# Side-chain substitutions in a minibinder against 8-oxo-dGTP diphosphatase

The target is 8-oxo-dGTP diphosphatase from Succinivibrionaceae.

Target sequence: MTNSLKTMDENVSSEGAGNTEHREPLKELEVTTGILYQNGRFFCGRRKPGMSMAGKWEFPGGKIEKGETAEQCVVRELNEELHVRAEILKKLGVIVHDYSDFRIILHVFVCRITDGKTPWSSEHSDADWRTPAELEKLAWDECDIRIFPPLKEWLRHHQAD

Starting binder, the first template: QTPTAQLFDFLKNNFSPDEAVDFLTALLDAVEGLKSNELLALILRAAKRIRSHAEEEGESTPEIEAKFEALEKRVEKLLREVDAAQ

Folding the sequences together gives this model.
């Protein structure tokens, strides 16, 4: 699992028949995003062709598993996807975003690498460290764009220290 | 620019995709004994970026794709070995 939307294709629900009003609650998926930070740059990657969200840019992350906190999940996902050990610097918040057939609840963390390793990904065609200006030029999903205001605010305060 | 971006620009400007994958393979041969996570990750990232660029430009062939696949799998295996040795 390399991004927050990857596992949702099977959780679609539909409207009631013969009535224009729909009150059926959206299926909810709780996921994390882990944003590695180093020297003014953030790590992101582009999805490989052939799967959902192909060609879109993303931060690493995945579904929170049963019995797992969001914090445990994000550290686990960074280890599985990018092969680094990380610790959380800041939880930026929780983003709730509705797609037509489901709701995503996205826990967003900024993290730093603690084991001295360089992150790498087998699932991305173009994964690297990028400045905030470089990130803004990329094609992001609607949900992920909402990460940028709090991320930029965090960076402003972090660099001031 | 990151080291990956620098290596990518060098490869793109000086080599065909087939020559680029051969260059990266030779580089791997030269440096794999160093057991460096950083150098191995650099080679992997550059390989993936050049491979993607070649596909976008219509310059890839099944033979070139097979060379990139082999290189990437080899680097990934070495990365896992270096990680496990720690």
């Amino acid at each position: 699992m390399t991004n927050s939307l990857k596992t949702m294709d099977e959780n679609v629900s539909s409207e009631g028949a013969g009535n224009t009003e729909h009150r059926e609650p959206l299926k909810e998926l709780e996921v994390t995003t882990g944003i590695l930070y180093q020297n003014g740059r953030f790590f992101c990657g582009r999805r490989k062709p052939g799967m959902s969200m192909a060609g879109k840019w993303e931060f690493p992350g995945g579904k929170i598993e049963k019995g797992e906190t969001a914090e445990q999940c994000v550290v686990r996902e960074l280890n599985e996807e990018l092969h680094v050990r990380a610790e959380i610097l800041k939880k930026l918040g929780v983003i709730v975003h509705d797609y037509s057939d489901f709701r995503i609840i996205l826990h967003v963390f900024v993290c730093r690498i603690t084991d001295g390793k360089t992150p790498w990904s087998s699932e991305h065609s173009d994964a690297d460290w990028r400045t905030p200006a470089e990130l803004e030029k990329l094609a992001w999903d609607e949900c992920d764009i909402r990460i940028f205001p709090p991320l930029k605010e965090w960076l402003r305060h972090h660099q001031a220290d | 620019q990151t080291p990956t971006a620098q290596l990518f620009d060098f490869l793109k400007n000086n080599f065909s995709p087939d020559e680029a994958v051969d260059f990266l393979t030779a580089l791997l041969d030269a440096v794999e004994g160093l057991k460096s996570n950083e150098l191995l990750a650099l080679i992997l990232r550059a390989a993936k970026r050049i491979r993607s660029h070649a596909e976008e430009e219509g310059e890839s062939t099944p033979e070139i794709e097979a060379k990139f696949e082999a290189l990437e799998k080899r680097v990934e295996k070495l990365l896992r070995e270096v990680d496990a040795a720690q």

Every structure and outcome here is computed, and none is measured.

Step 1. The substitutions N37F and D83L are made together. Binder N37, in helix 3, lies against target K117 and T118 and hydrogen-bonds to T118, while D83, in helix 4, forms a salt bridge with target K117. All told, the variant is predicted to bind far more weakly, and the template stands. No reliable pose emerges. Hydrophobic side chains probably cannot replace these polar interactions, but either substitution could be responsible.

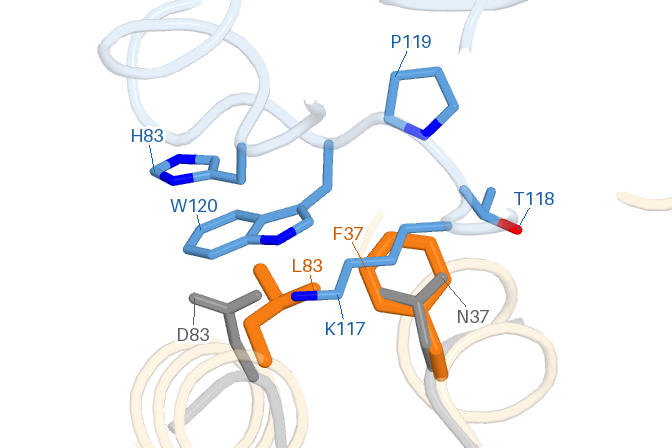
N37F and D83L laid onto the template's pose, with old side chains gray, new ones orange, and target H83, K117, T118, P119 and W120 blue. Dashes in these pictures mark polar contacts in a single prediction; the discussion ignores those that don't recur across predictions.

Step 2. R45I is paired with E76T. Binder R45, in helix 3, touches target F43, hydrogen-bonds to the P119 backbone and forms a salt bridge with D128; binder E76, in helix 4, rests on target W120 and S122. Predicted affinity is about level, so the template is kept. I45 now lies against target D128, and T76 retains only W120. Binder T2 trades target D128 and W129 for R41, binder T4 hydrogen-bonds to D128, and binder A41 reaches W120. These new contacts may offset the losses.

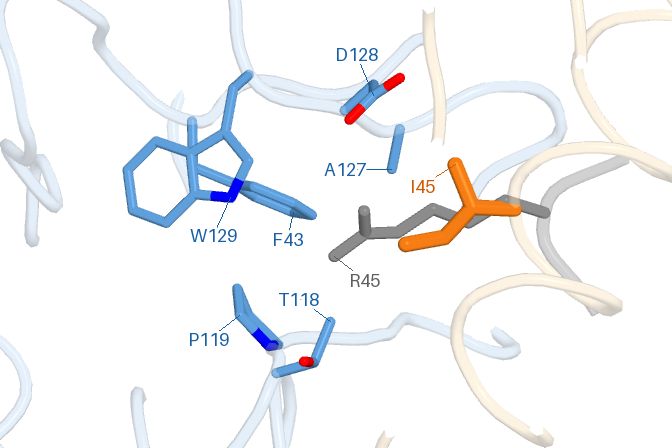
R45I among target F43, T118, P119, A127, D128 and W129.

Step 3. T4V alters a helix 1 residue that only grazes target D128. The substitution is expected to leave the binder better able to bind, and it enters the template. Valine, which replaces a hydroxyl with a methyl group, also just grazes D128. Elsewhere, binder R45 gains a hydrogen bond to the target A127 backbone, while binder N37 loses its packing and side-chain hydrogen bond with target T118. These contacts do not clearly explain the gain.

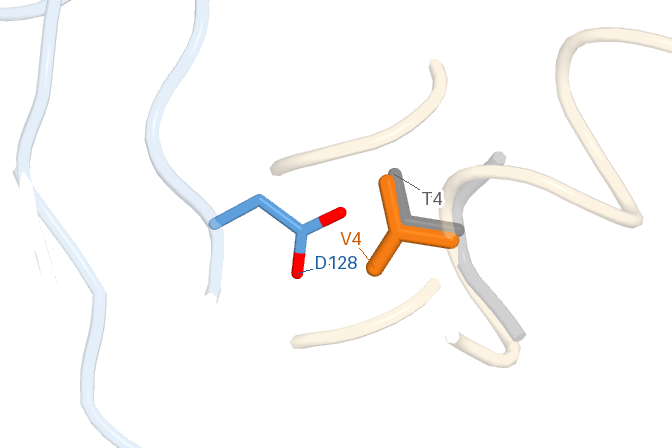
T4V beside target D128.

Step 4. A46T changes a helix 3 alanine that makes no consistent contact with the target. Overall, the variant is modelled as binding much as before, and it is set aside. Threonine finds no lasting partner either, which probably explains why its extra bulk and hydroxyl matter little.

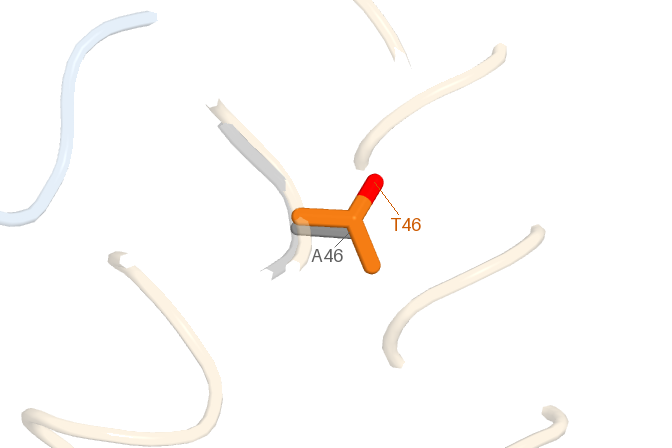
A46T, with no target residue close enough to be drawn.

Step 5. E38Q removes the charge from a helix 3 residue that brushes target T118. The result is near parity in predicted affinity, and the template keeps E38. Glutamine has the same marginal contact, suggesting that the negative charge contributes little here.

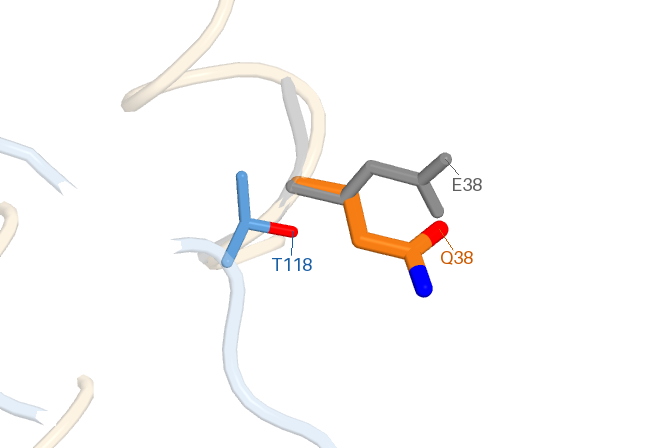
E38Q beside target T118.

Step 6. R49Y is combined with Q86E. Binder R49, in helix 3, forms salt bridges with target D126 and D128 and a backbone-to-backbone hydrogen bond with S125, although the like-charged target R130 is close. The binder's terminal Q86 scarcely reaches target K117. The pair is expected to leave the binder far less able to bind, and neither is retained. The variant cannot be placed with confidence. Loss of both salt bridges is a plausible cause, though this step cannot separate the two substitutions.

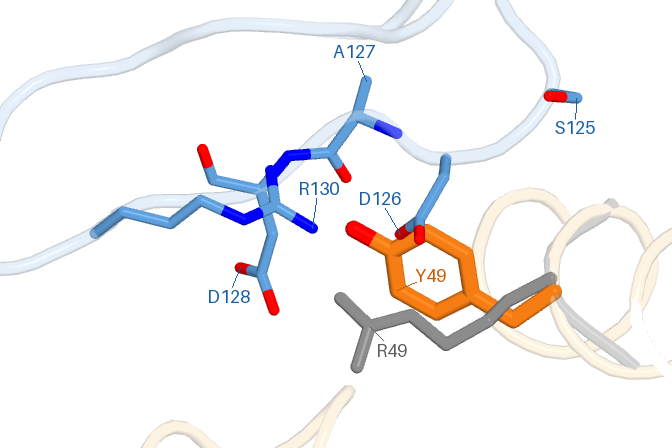
R49Y laid onto the template's pose, near target S125, D126, A127, D128 and R130.

Step 7. R80K exchanges one basic residue for another in helix 4, where the arginine lies against target W120. On balance, the variant is predicted to bind about as well, and the template is unchanged. Lysine also rests on W120, presumably because its methylene groups offer the indole ring a similar surface.

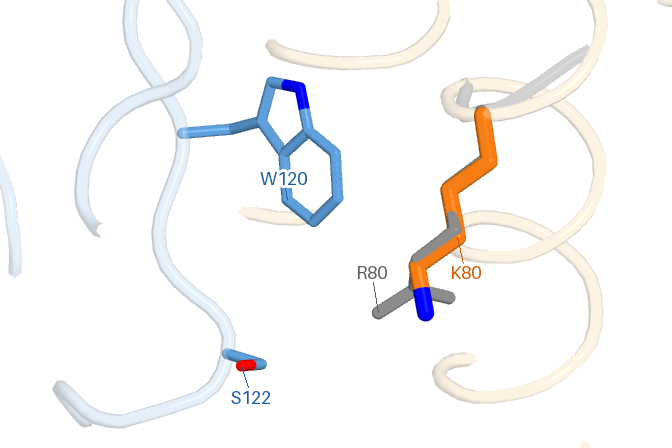
R80K near target W120 and S122.

Step 8. R80E reverses the charge of that same neighbour of target W120. Computed affinity shows no clear gain or loss, so R80 stays. Glutamate only skims the ring, while binder R49 adds packing against target D128. Neither positive charge nor close packing seems essential at binder position 80.

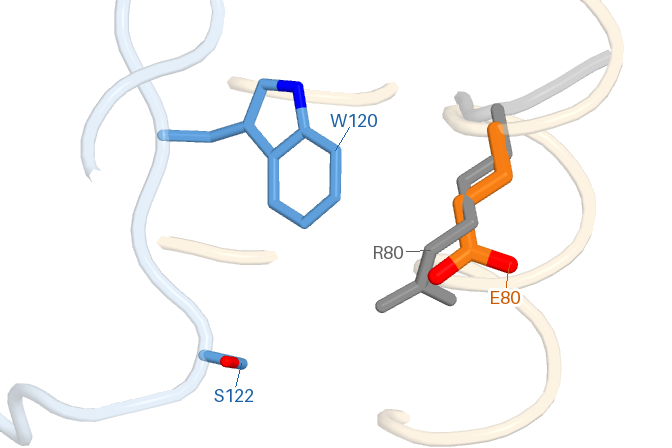
R80E near target W120 and S122.

Step 9. E38H puts an imidazole ring in helix 3, where glutamate lightly touches target T118. The binder is expected to be about as able to bind as before, and the substitution is not adopted. Histidine lies against target K117 and hydrogen-bonds to T118. These added contacts bring no evident benefit, perhaps because they merely replace interactions with water.

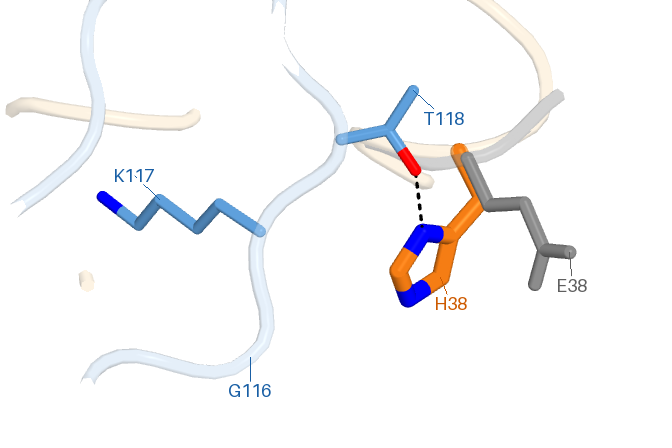
E38H beside target G116, K117 and T118.

Step 10. E76D shortens a helix 4 side chain that rests on target W120 and hydrogen-bonds to S122. All told, the variant is predicted to bind far more weakly, and E76 remains. No dependable pose is found. Shortening alone is an unlikely explanation, since threonine is tolerated alongside R45I in step 2. Aspartate may hold its charge in an unfavorable place while offering the tryptophan less nonpolar surface.

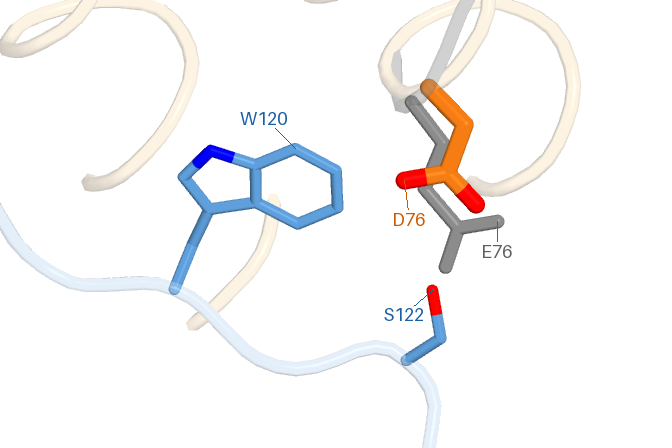
E76D laid onto the template's pose, near target W120 and S122.

Step 11. R49N places a short, neutral amide in helix 3, where arginine pairs with target D126 and D128. A large loss of predicted affinity follows, and the template holds. Asparagine hydrogen-bonds to the D126 backbone, but both salt bridges are gone. Binder R45 also loses its bond to target P119, and binder K48 its packing against target S125, although binder S52 gains a hydrogen bond to target R46. The two target aspartates appear to need a long, positive partner, which also fits step 6.

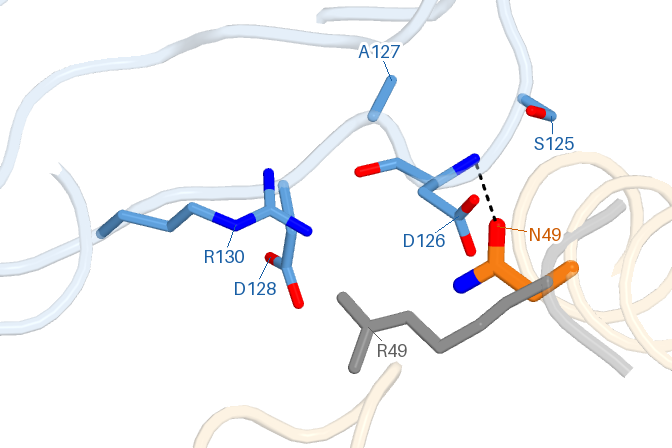
R49N near target S125, D126, A127, D128 and R130.

Step 12. A41H enlarges a helix 3 residue whose methyl group sits against target T118. The substitution is expected to leave the binder much less able to bind, and it is discarded. There is no trustworthy pose to inspect, but a reasonable inference is that the helix approaches the target too closely here to admit a ring.

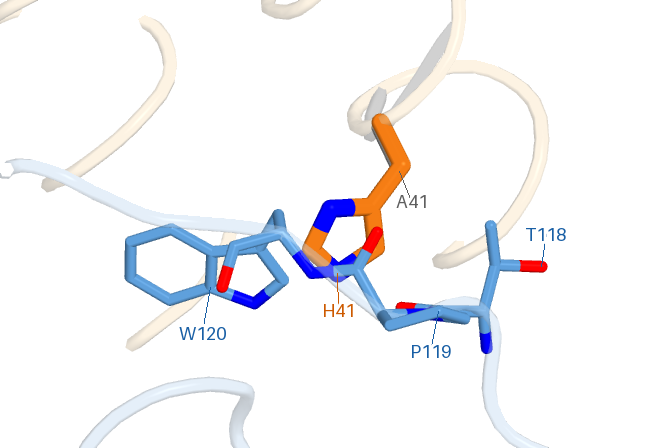
A41H laid onto the template's pose, near target T118, P119 and W120.

Step 13. N37Q adds a methylene group to the helix 3 amide that touches target K117 and hydrogen-bonds to the T118 backbone. Overall, the variant is predicted to bind more strongly, and N37Q joins T4V in the template. Glutamine keeps both interactions and adds packing against T118, while binder A41 now meets target W120. The extra reach probably allows a closer fit without sacrificing the hydrogen bond.

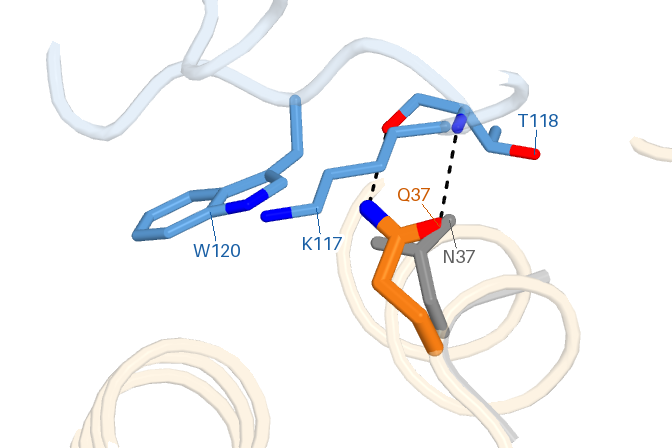
N37Q beside target K117, T118 and W120.

Step 14. Q37Y puts an aromatic ring in place of that glutamine, which lies against target K117 and T118 and bonds to the T118 backbone. Predicted affinity falls, so Q37 is kept. Tyrosine contacts target K117 and W120 and hydrogen-bonds to W120, and binder V4 settles against target D128. The interactions of position 37 with T118 vanish, however, and the new ones apparently do not make up for them.

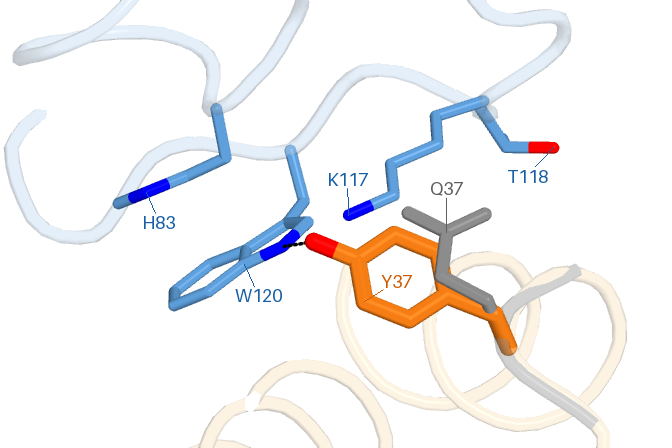
Q37Y among target H83, K117, T118 and W120.

Step 15. R45N and E56D are made together in helix 3. Binder R45 touches target F43 and W120, hydrogen-bonds to the P119 and A127 backbones and pairs with D128; binder E56 forms a salt bridge with target R46. The pair is expected to leave the binder better able to bind, and both enter the template. N45 keeps only the P119 bond and W120 packing, while D56 preserves its salt bridge. Binder S52 now hydrogen-bonds to target R46 and touches S125, and binder V4 meets target D128, though binder E76 loses its bond to target S122. Shorter side chains may let the helix sit closer, but neither substitution can be credited alone.

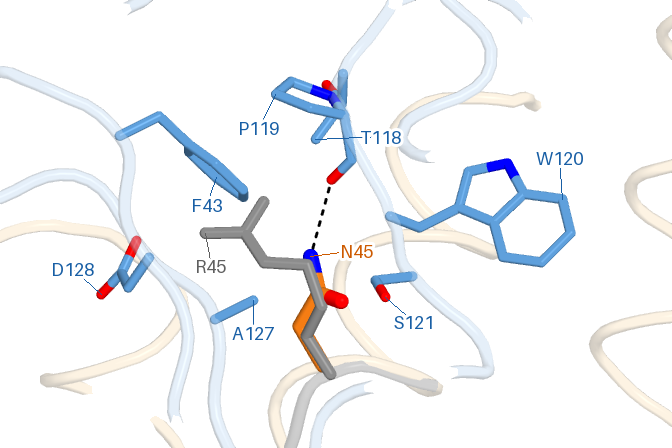
R45N among target F43, T118, P119, W120, S121, A127 and D128.

Step 16. Q37N shortens the helix 3 glutamine that contacts target K117 and T118 and bonds to the T118 backbone. On balance, the variant is modelled as binding more weakly, and the template retains Q37. Asparagine keeps the K117 contact and the hydrogen bond but loses the packing against T118. This mirrors step 13 and suggests that the extra methylene group is useful in both backgrounds.

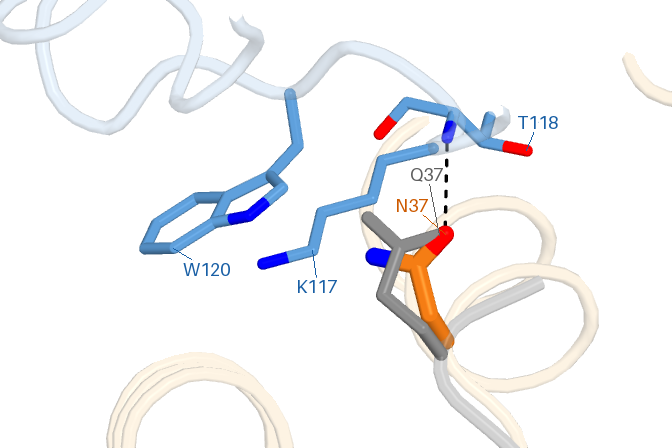
Q37N beside target K117, T118 and W120.

Step 17. E38R is paired with L79F. Binder E38, in helix 3, grazes target T118, and binder L79, in helix 4, rests on target W120. Computed affinity drops steeply, and neither substitution is taken up. No convincing pose is obtained. Since position 38 tolerates glutamine and histidine, crowding of W120 by phenylalanine is a plausible cause, but the new arginine might also repel target K117.

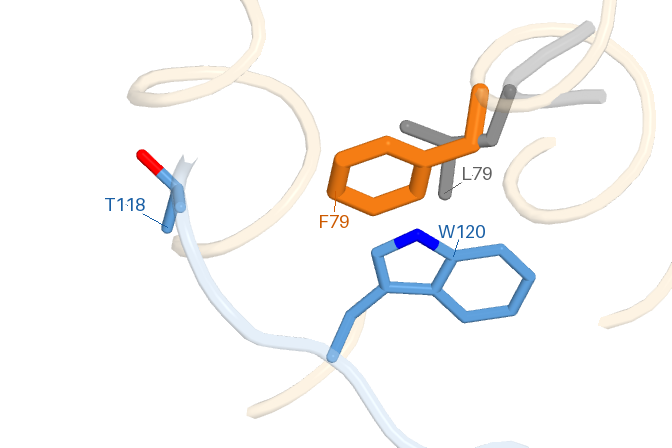
L79F near target T118 and W120.

The best design is the template from step 15, which carries T4V, N37Q, R45N and E56D. It has a confidently modelled interface and is predicted to bind far better than the starting binder.

Final sequence: QTPVAQLFDFLKNNFSPDEAVDFLTALLDAVEGLKSQELLALILNAAKRIRSHAEDEGESTPEIEAKFEALEKRVEKLLREVDAAQ

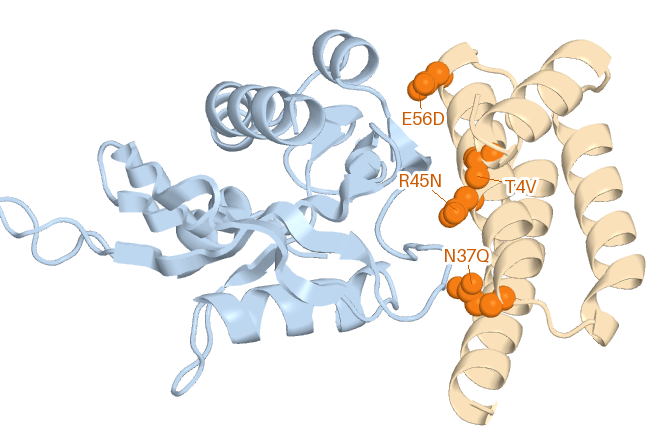
The final complex, with the target pale blue, the binder pale orange and the side chains that differ from the start as orange spheres.

The predictions favor a binder that lays helix 3 along target residues K117 to D128, with helix 4 helping to enclose W120. The clearest charge preference is for arginine at binder position 49, facing target D126 and D128. Glutamine is the best residue tried at position 37, where it both bonds to and packs against target T118. Around target W120, the favored arrangement has a small alanine at binder position 41, leucines at 44 and 79, and glutamate at 76, although L44 is never varied and L79 never alone.

The predictions also favor valine at binder position 4, for reasons that remain unclear, and N45 with D56 as a pair. The binder's acidic D56 and D83 complement target R46 and K117, though their separate contributions are untested. Binder positions 38, 46 and 80 accept the single substitutions tried without evident benefit.

The changes predicted to weaken binding, and so to be avoided, are neutral replacements for binder R49, an aromatic ring or shorter amide at 37, histidine's bulk at 41, aspartate at 76, and the pairs N37F with D83L and E38R with L79F. On this surface, suitable side-chain length and well-placed charge appear to count for more than simply adding contacts.